# Substitutions in a minibinder against a Nostocales PIN domain protein

The target was a PIN domain-containing protein from Nostocales.

Target sequence: MTDDQVALIGAIRQEILSGIRNFEQFTRLRDYLRAFPDLELMSEDYELAAEFFNICRSKGIQGSNTDFLICAVAHRRSYSILSTDNDFQNFLVHIPIILLPVEG

Starting minibinder: KKKFFKKKFKFLFPPTNDEKQEEKIKAVIAFFELAEEIIEEDEDGEDGTPIGEEANAEALQALIALLN

Computed backbone of the complex, before any changes:
Amino acid sequence: MTDDQVALIGAIRQEILSGIRNFEQFTRLRDYLRAFPDLELMSEDYELAAEFFNICRSKGIQGSNTDFLICAVAHRRSYSILSTDNDFQNFLVHIPIILLPVEG
Amino acid sequence: KKKFFKKKFKFLFPPTNDEKQEEKIKAVIAFFELAEEIIEEDEDGEDGTPIGEEANAEALQALIALLN
């Protein structure tokens, strides 16, 4: 069942693939990323992402629109976030996300 | 200890059975490492066929097996 799969959203795919200049390397990584399903985005995800942005900004915490969309999708679906981006530790202080440890 | 990632990766994990969660986390971290190697080769302007192409494929197959 796809419900138990590690997932992405389209913006994550875009972030990973952006800037890869070599077409062969682009297609290799793109094809590997196709092993992961995308979660469907709803209007409510974008609205909550804006709320998270405003909450964090009011506390002096900066993040991209994509970062808060990830947070919103994860929150609404009770998904956890595994990220090498330490900014998510700052978000965790102020918005309701769950972070998984990156430590091996 | 841990490799410092230049690229900022983000993956989403469903609320699932914790027994296999650790294995899936490790598999995704291994995927991050391989993805970063591909990106670094491209950024460095290397022409290259990846030196460890067979090893990379084996690691990715192990990742895929953990998704089942």
């Amino acid at each position: 069942m796809t419900d138990d799969q590690v997932a992405l959203i389209g913006a994550i795919r875009q972030e990973i693939l952006s800037g890869i200049r070599n077409f062969e390397q682009f297609t290799r990584l793109r094809d590997y990323l196709r092993a992961f399903p995308d979660l469907e985005l709803m209007s409510e995800d974008y609205e909550l992402a804006a709320e998270f942005f405003n909450i964090c900004r009011s506390k002096g915490i900066q993040g991209s629109n994509t970062d808060f969309l990830i947070c919103a999708v994860a929150h609404r679906r009770s998904y956890s976030i595994l990220s090498t981006d330490n900014d998510f530790q700052n978000f965790l202080v102020h918005i309701p996300i769950i972070l998984l440890p990156v430590e091996g | 200890k841990k490799k410092f990632f230049k690229k900022k990766f983000k993956f989403l994990f469903p609320p699932t059975n914790d027994e296999k969660q650790e294995e899936k986390i490790k598999a995704v971290i291994a995927f991050f490492e391989l993805a970063e190697e591909i990106i670094e080769e491209d950024e460095d302007g290397e022409d290259g066929t990846p030196i460890g192409e067979e090893a990379n494929a084996e690691a990715l197959q192990a990742l895929i097996a953990l998704l089942n």

All structures and binding effects described here came from computation, not from measurement.

## 1. F9->Y and I29->R

In the starting design, the first baseline, loop residue F9 touched target I16 and hydrogen-bonded through its backbone to target S83 and T84. I29, in helix 1, touched target V102. With F9->Y and I29->R, predicted binding was essentially unchanged, and neither was kept. Y9 retained the same contacts, while R29 added hydrogen bonds to the target backbone at P101 and V102 without evident benefit.

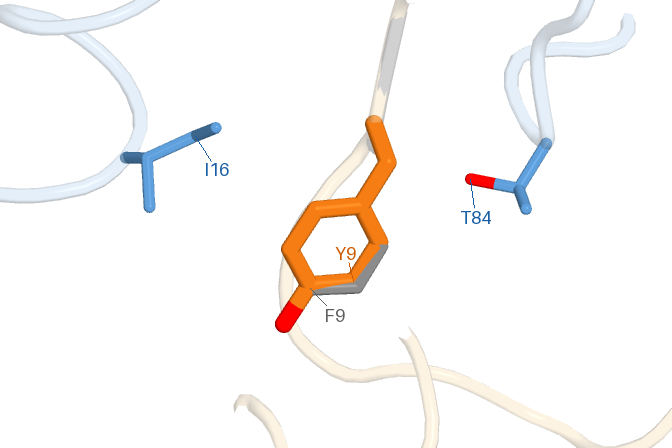
F9->Y beside target I16 and T84, with the old side chain gray, the new one orange and target residues blue. Each close-up shows one of several predicted models, with close polar atoms joined by dashes; the description keeps to bonds found in a majority of the models.

## 2. Q21->Y

Q21->Y replaced a helix 1 glutamine that only grazed target L100. The design ranked level with the baseline and was set aside. The tyrosine rested against that leucine, but the added contact apparently mattered little.

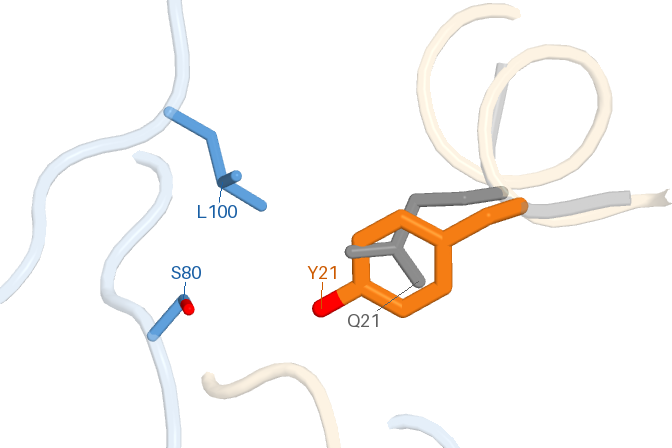
Q21->Y with target S80 and L100.

## 3. I38->D

I38, in helix 1, lay against target Q25, R28 and Y32. The substitution I38->D underperformed in silico and was dropped. D38 formed a salt bridge with target R28 but gave up the isoleucine's packing. A charge pair probably could not repay the loss of nonpolar contact here.

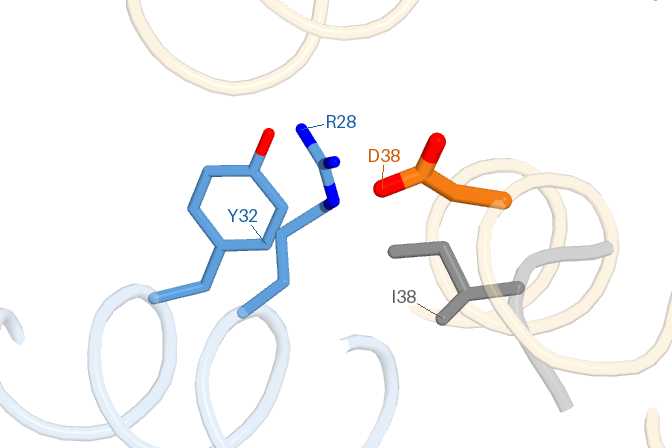
I38->D with target R28 and Y32, the old binder superimposed on the new pose.

## 4. K2->Q and F32->W

K2->Q changed a loop residue that brushed target V102 and G104, and F32->W enlarged a helix 1 ring resting on target L82 and T84. The ranking hardly moved, so the baseline stayed. Q2 touched target G104, and W32 switched to target I16, which binder F9 no longer contacted. The rearrangement may simply have traded comparable contacts.

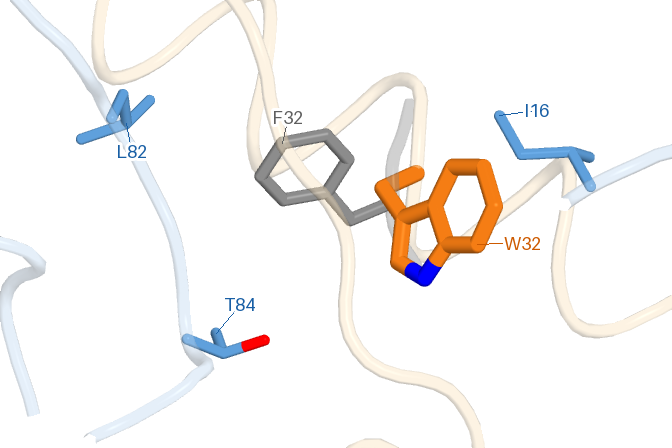
F32->W among target I16, L82 and T84.

## 5. L12->I

L12, in strand 1, shared a backbone hydrogen bond with target A7. After L12->I, predicted binding was weaker, and leucine was retained. I12 kept the bond and touched target A7, L39, I70, Y79 and I81, while binder K10 lost contact with target I70. The contacts alone did not explain the result, though isoleucine branches closer to the backbone and may have fitted less comfortably.

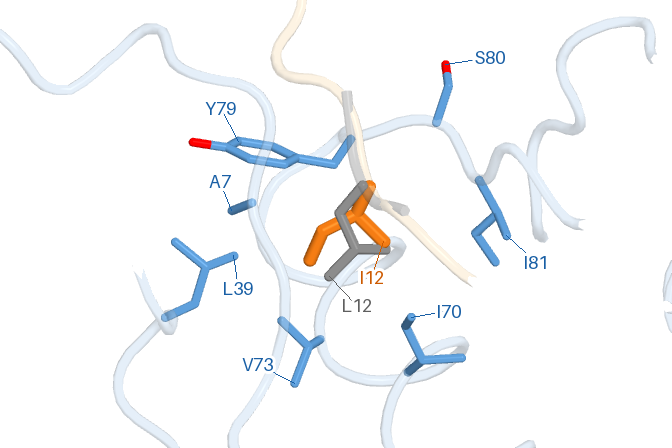
L12->I surrounded by target A7, L39, I70, Y79 and I81.

## 6. L12->H

L12->H placed histidine at the same strand position, opposite target A7. This design ranked far lower than the baseline and was rejected. No reliable bound arrangement emerged, so there were no new contacts to interpret. A rigid, polar ring plausibly suited these largely nonpolar surroundings poorly.

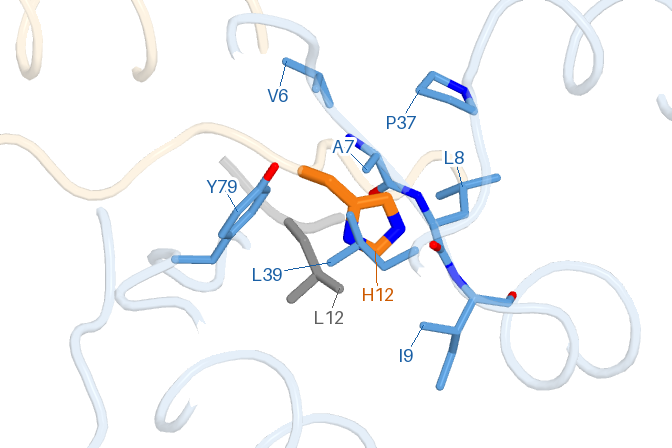
L12->H superimposed on the earlier design's pose, near target A7, L39 and Y79.

## 7. P50->N

P50, in helix 2, leaned on target R28. With P50->N the design performed much like the baseline in silico, and proline stayed. N50 made no lasting contact with the target, suggesting that the proline's contact had been dispensable.

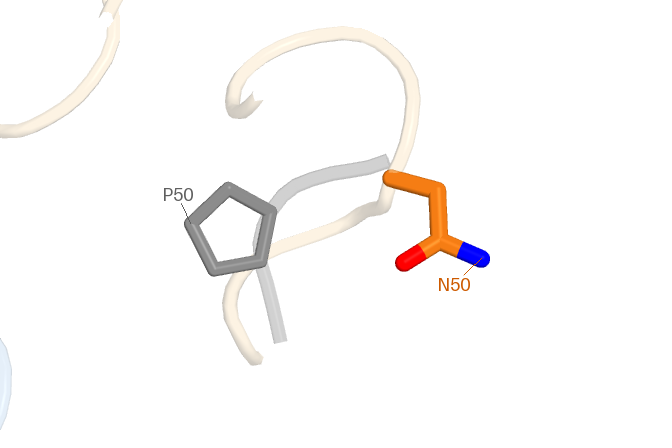
P50->N, with the old binder overlaid on the new pose and no target residue near enough to draw.

## 8. L12->A and F31->Y

L12->A shortened the strand residue paired with target A7, while F31->Y added a hydroxyl to a helix 1 ring touching target Y32, L33 and F36. Predicted binding was much weaker, and both were discarded. A12 kept its backbone bond and touched target Y79. Y31 contacted target L29 and L33, leaving the aromatic partners behind. An underfilled site, lost ring packing or both could have been responsible.

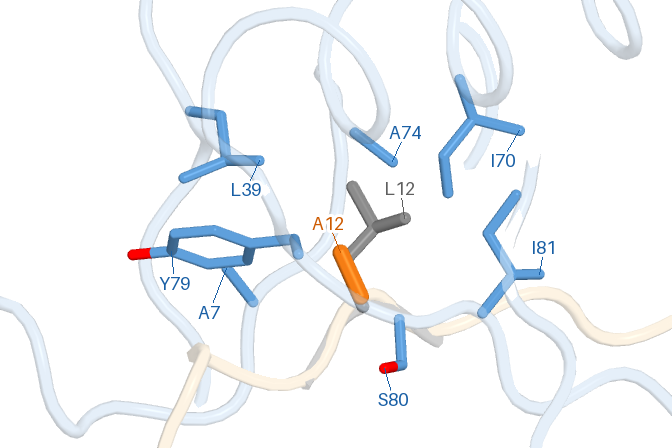
L12->A with target A7, L39, I70, Y79 and I81.

## 9. I25->M

I25, in helix 1, sat against target L82 and L100. I25->M made no appreciable difference to the ranking and was not adopted. Methionine kept target L100 and reached P101 in place of L82, apparently an even exchange of nonpolar contacts.

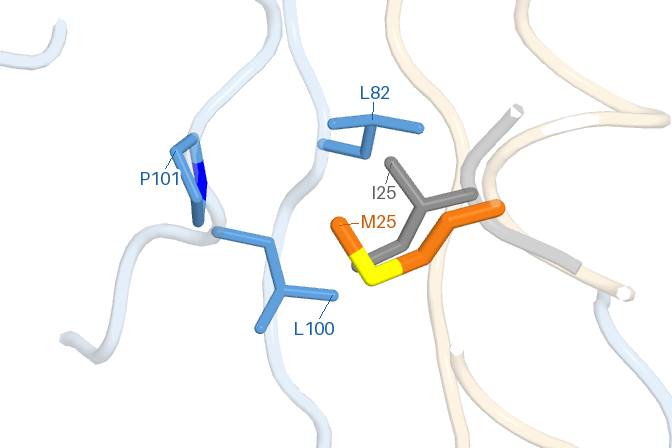
I25->M beside target L82, L100 and P101.

## 10. L12->D and P14->N

L12->D put a charge opposite target A7, and P14->N replaced a loop proline touching target D4, Q5 and Y79. The pair underperformed by a wide margin in silico and was rejected. The binder adopted a different pose, in which neither new residue held a steady target contact. The cost of burying aspartate at the leucine's site was a plausible cause, although the proline's loss could also have contributed.

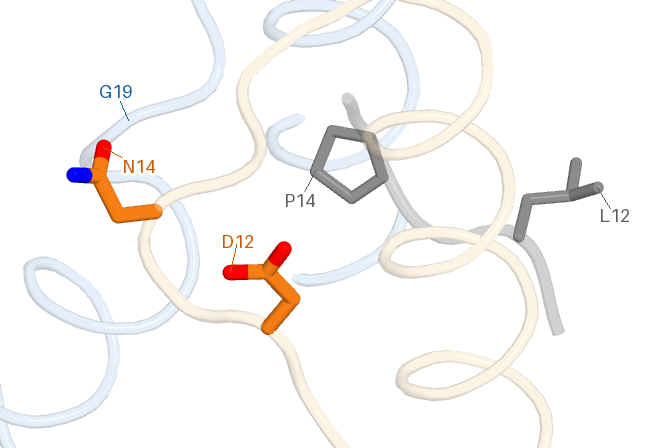
L12->D and P14->N with target G19, the old binder superimposed on the new pose.

## 11. I29->V

I29->V trimmed the helix 1 residue touching target V102. Predicted binding remained similar, and the baseline stood. Valine reached the same partner, so isoleucine's extra carbon seemed unnecessary.

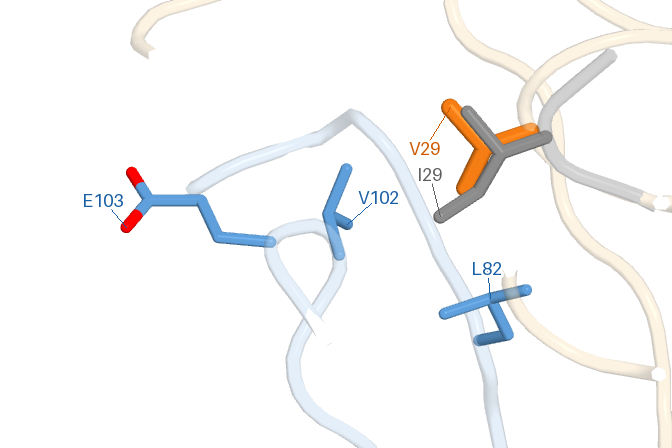
I29->V near target L82, V102 and E103.

## 12. P15->A and I25->K

Loop residue P15 touched target S78 and Y79, and helical I25 touched target L82 and L100. Together, P15->A and I25->K ranked alongside the baseline and were not kept. A15 lost target Y79 but formed a backbone hydrogen bond with S78. K25 touched target L82 and hydrogen-bonded to the backbone of target P101, its long hydrocarbon stem perhaps standing in for isoleucine.

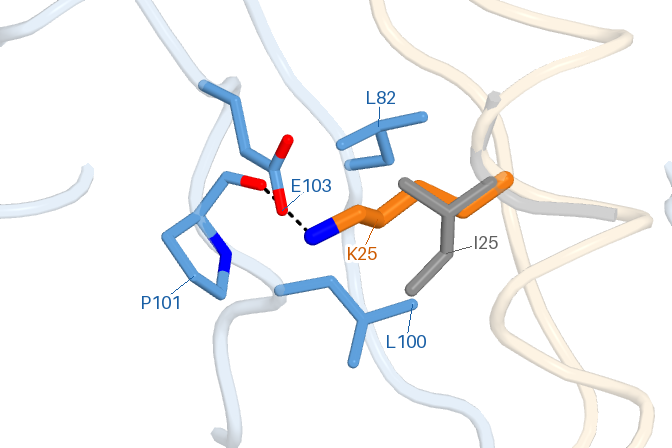
I25->K with target L82, L100, P101 and E103.

## 13. F5->Y and I25->W

F5->Y altered a loop ring resting on target T84, while I25->W enlarged the helix 1 residue over target L82 and L100. The design ranked lower, leaving the baseline in place. Both residues kept their partners, and W25 added packing and a hydrogen bond at target P101. Elsewhere, binder A35 and D42 lost packing against target L29 and R21, respectively. The bulky tryptophan might have shifted the helix, but its effect was not separated from the tyrosine's.

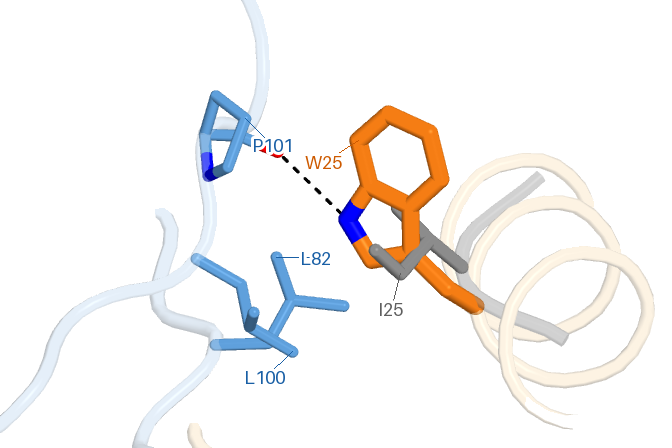
I25->W beside target L82, L100 and P101.

## 14. L60->M

L60, in helix 2, lay against target Y32. With L60->M, predicted binding was stronger, and this design became the baseline. M60 touched the same tyrosine, and its flexible, sulfur-containing side chain may have fitted the ring better. Contacts also shifted elsewhere, with binder K10 reaching target I12 and binder F11 reaching target L33, so the benefit need not have been purely local.

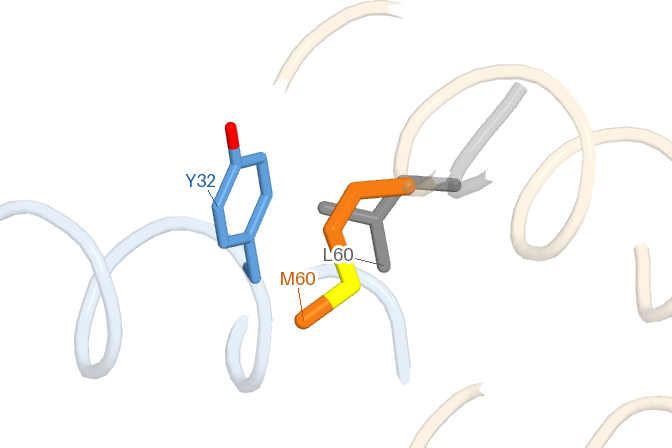
L60->M next to target Y32.

## 15. P14->N and F32->W

On the baseline carrying M60, P14->N replaced the loop proline against target D4, Q5 and Y79, and F32->W replaced the helical ring against target L82 and T84. The combination underperformed in silico and was dropped. N14 gained backbone hydrogen bonding to target Q5 but lost D4, while W32 again moved to target I16. Because tryptophan had been tolerated in design 4, the loss of proline's rigidity was a reasonable suspect, though no design isolated it.

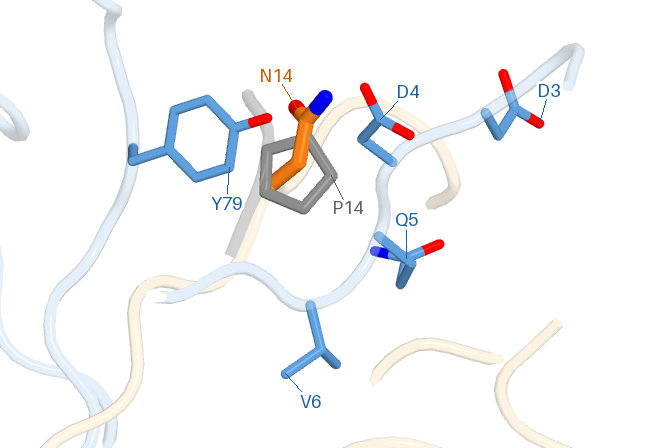
P14->N among target D4, Q5 and Y79.

## 16. F11->M and A57->D

F11, in strand 1, touched target V6, L8, L33 and F36 and paired with the backbone of target L82. A57, in helix 2, scarcely reached target Y32. With F11->M and A57->D, the design outperformed the baseline in silico, and both were carried forward with M60. M11 preserved those contacts except target L33, while D57 packed against target Y32 and hydrogen-bonded to it. The new bond or a better fit of methionine could explain the gain, since neither substitution was tested alone.

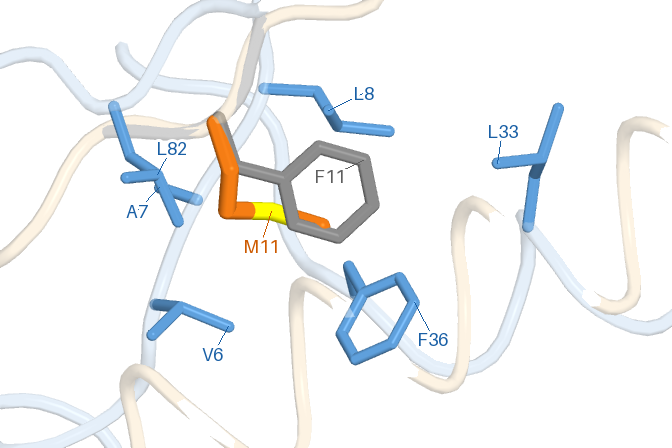
F11->M with target V6, L8, L33, F36 and L82.

## 17. K8->P and G48->P

K8->P and G48->P placed prolines in loops, where K8 had touched target D85 and G48 had no consistent target partner. Predicted binding stayed near that of the new baseline, and neither was kept. P8 maintained the contact, and P48 only skimmed target Q25 and R28. Both loops seemed to tolerate stiffening.

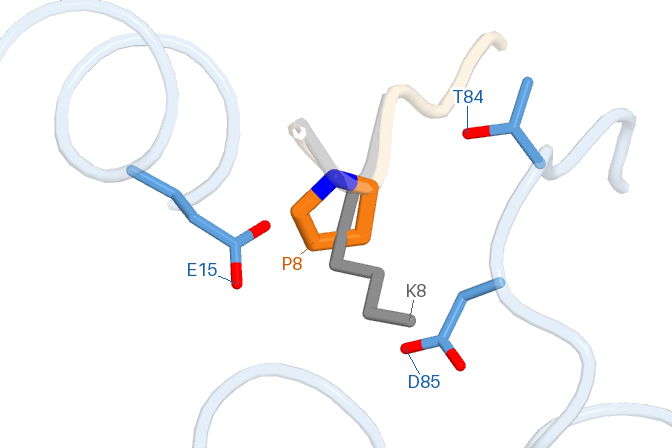
K8->P near target E15, T84 and D85.

## 18. P15->K and T16->S

In the loop after strand 1, P15 rested on target S78 and Y79, and T16 grazed target D4. P15->K with T16->S ranked about even with the baseline, which was retained. K15 exchanged the packing for a backbone hydrogen bond to target S78, and S16 had no persistent contact. As with alanine at position 15, the bond may have offset lost packing, since replacing proline frees a backbone NH.

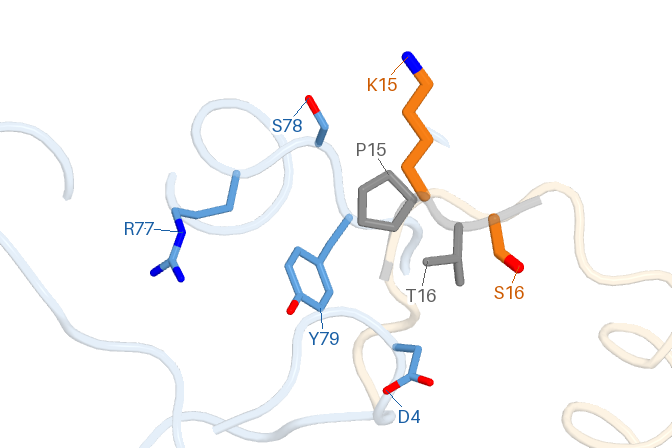
P15->K and T16->S with target D4, R77, S78 and Y79.

## 19. K24->R

K24->R exchanged one basic residue for another in helix 1, where the baseline's lysine made only slight contact with target D4. Predicted binding was about the same, and lysine stayed. R24 found no steady target partner, suggesting that this position contributed little.

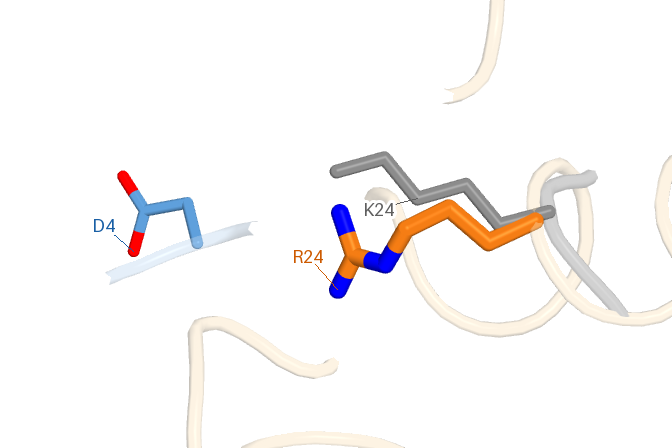
K24->R and target D4.

## The final design and what the predictions favored

Design 16 was the best overall. It carried F11->M, A57->D and L60->M, ranked far higher than the starting design and had a confidently predicted interface.

Final sequence: KKKFFKKKFKMLFPPTNDEKQEEKIKAVIAFFELAEEIIEEDEDGEDGTPIGEEANDEAMQALIALLN

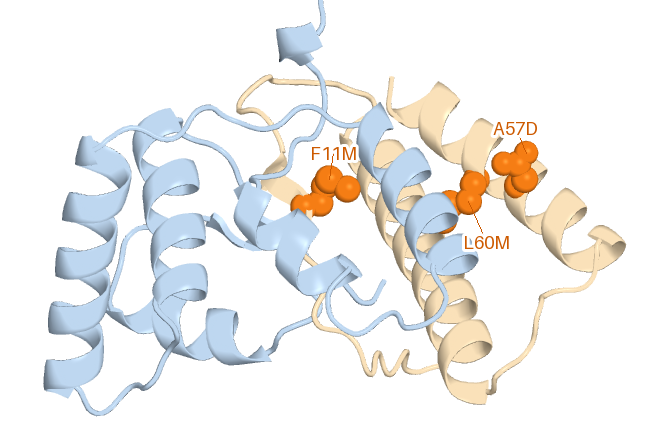
The final complex, with the target pale blue, the binder pale orange and side chains that differ from the start as orange spheres.

The predictions favored an extended binder segment, from F9 to F13, whose backbone hydrogen-bonded to target A7, S80, L82 and T84. Along it, K10 formed salt bridges with target E15 and D85, while nonpolar M11 and F13 covered target V6, L8, F36, L82 and L100. Leucine was preferred at binder position 12, where even isoleucine ranked lower. Proline appeared preferable at position 14, although it was only replaced alongside other substitutions.

On the helices, the favored designs kept nonpolar F31, A35, I38 and I39 against the target surface around L29, Y32, L33 and F36. Both improvements involved a neighbor of target Y32: methionine at binder position 60 helped by itself, and a hydrogen-bonding aspartate at 57 was part of a gain with M11. Binder positions 15, 21, 24, 29 and 50 accepted the substitutions tried without benefit.

The predictions argued against trading the packing of I38 for a salt bridge and, less certainly, against tyrosine at 31 or tryptophan at 25. Above all, they disfavored designs that replaced L12, whether with a differently branched, smaller, polar or charged side chain.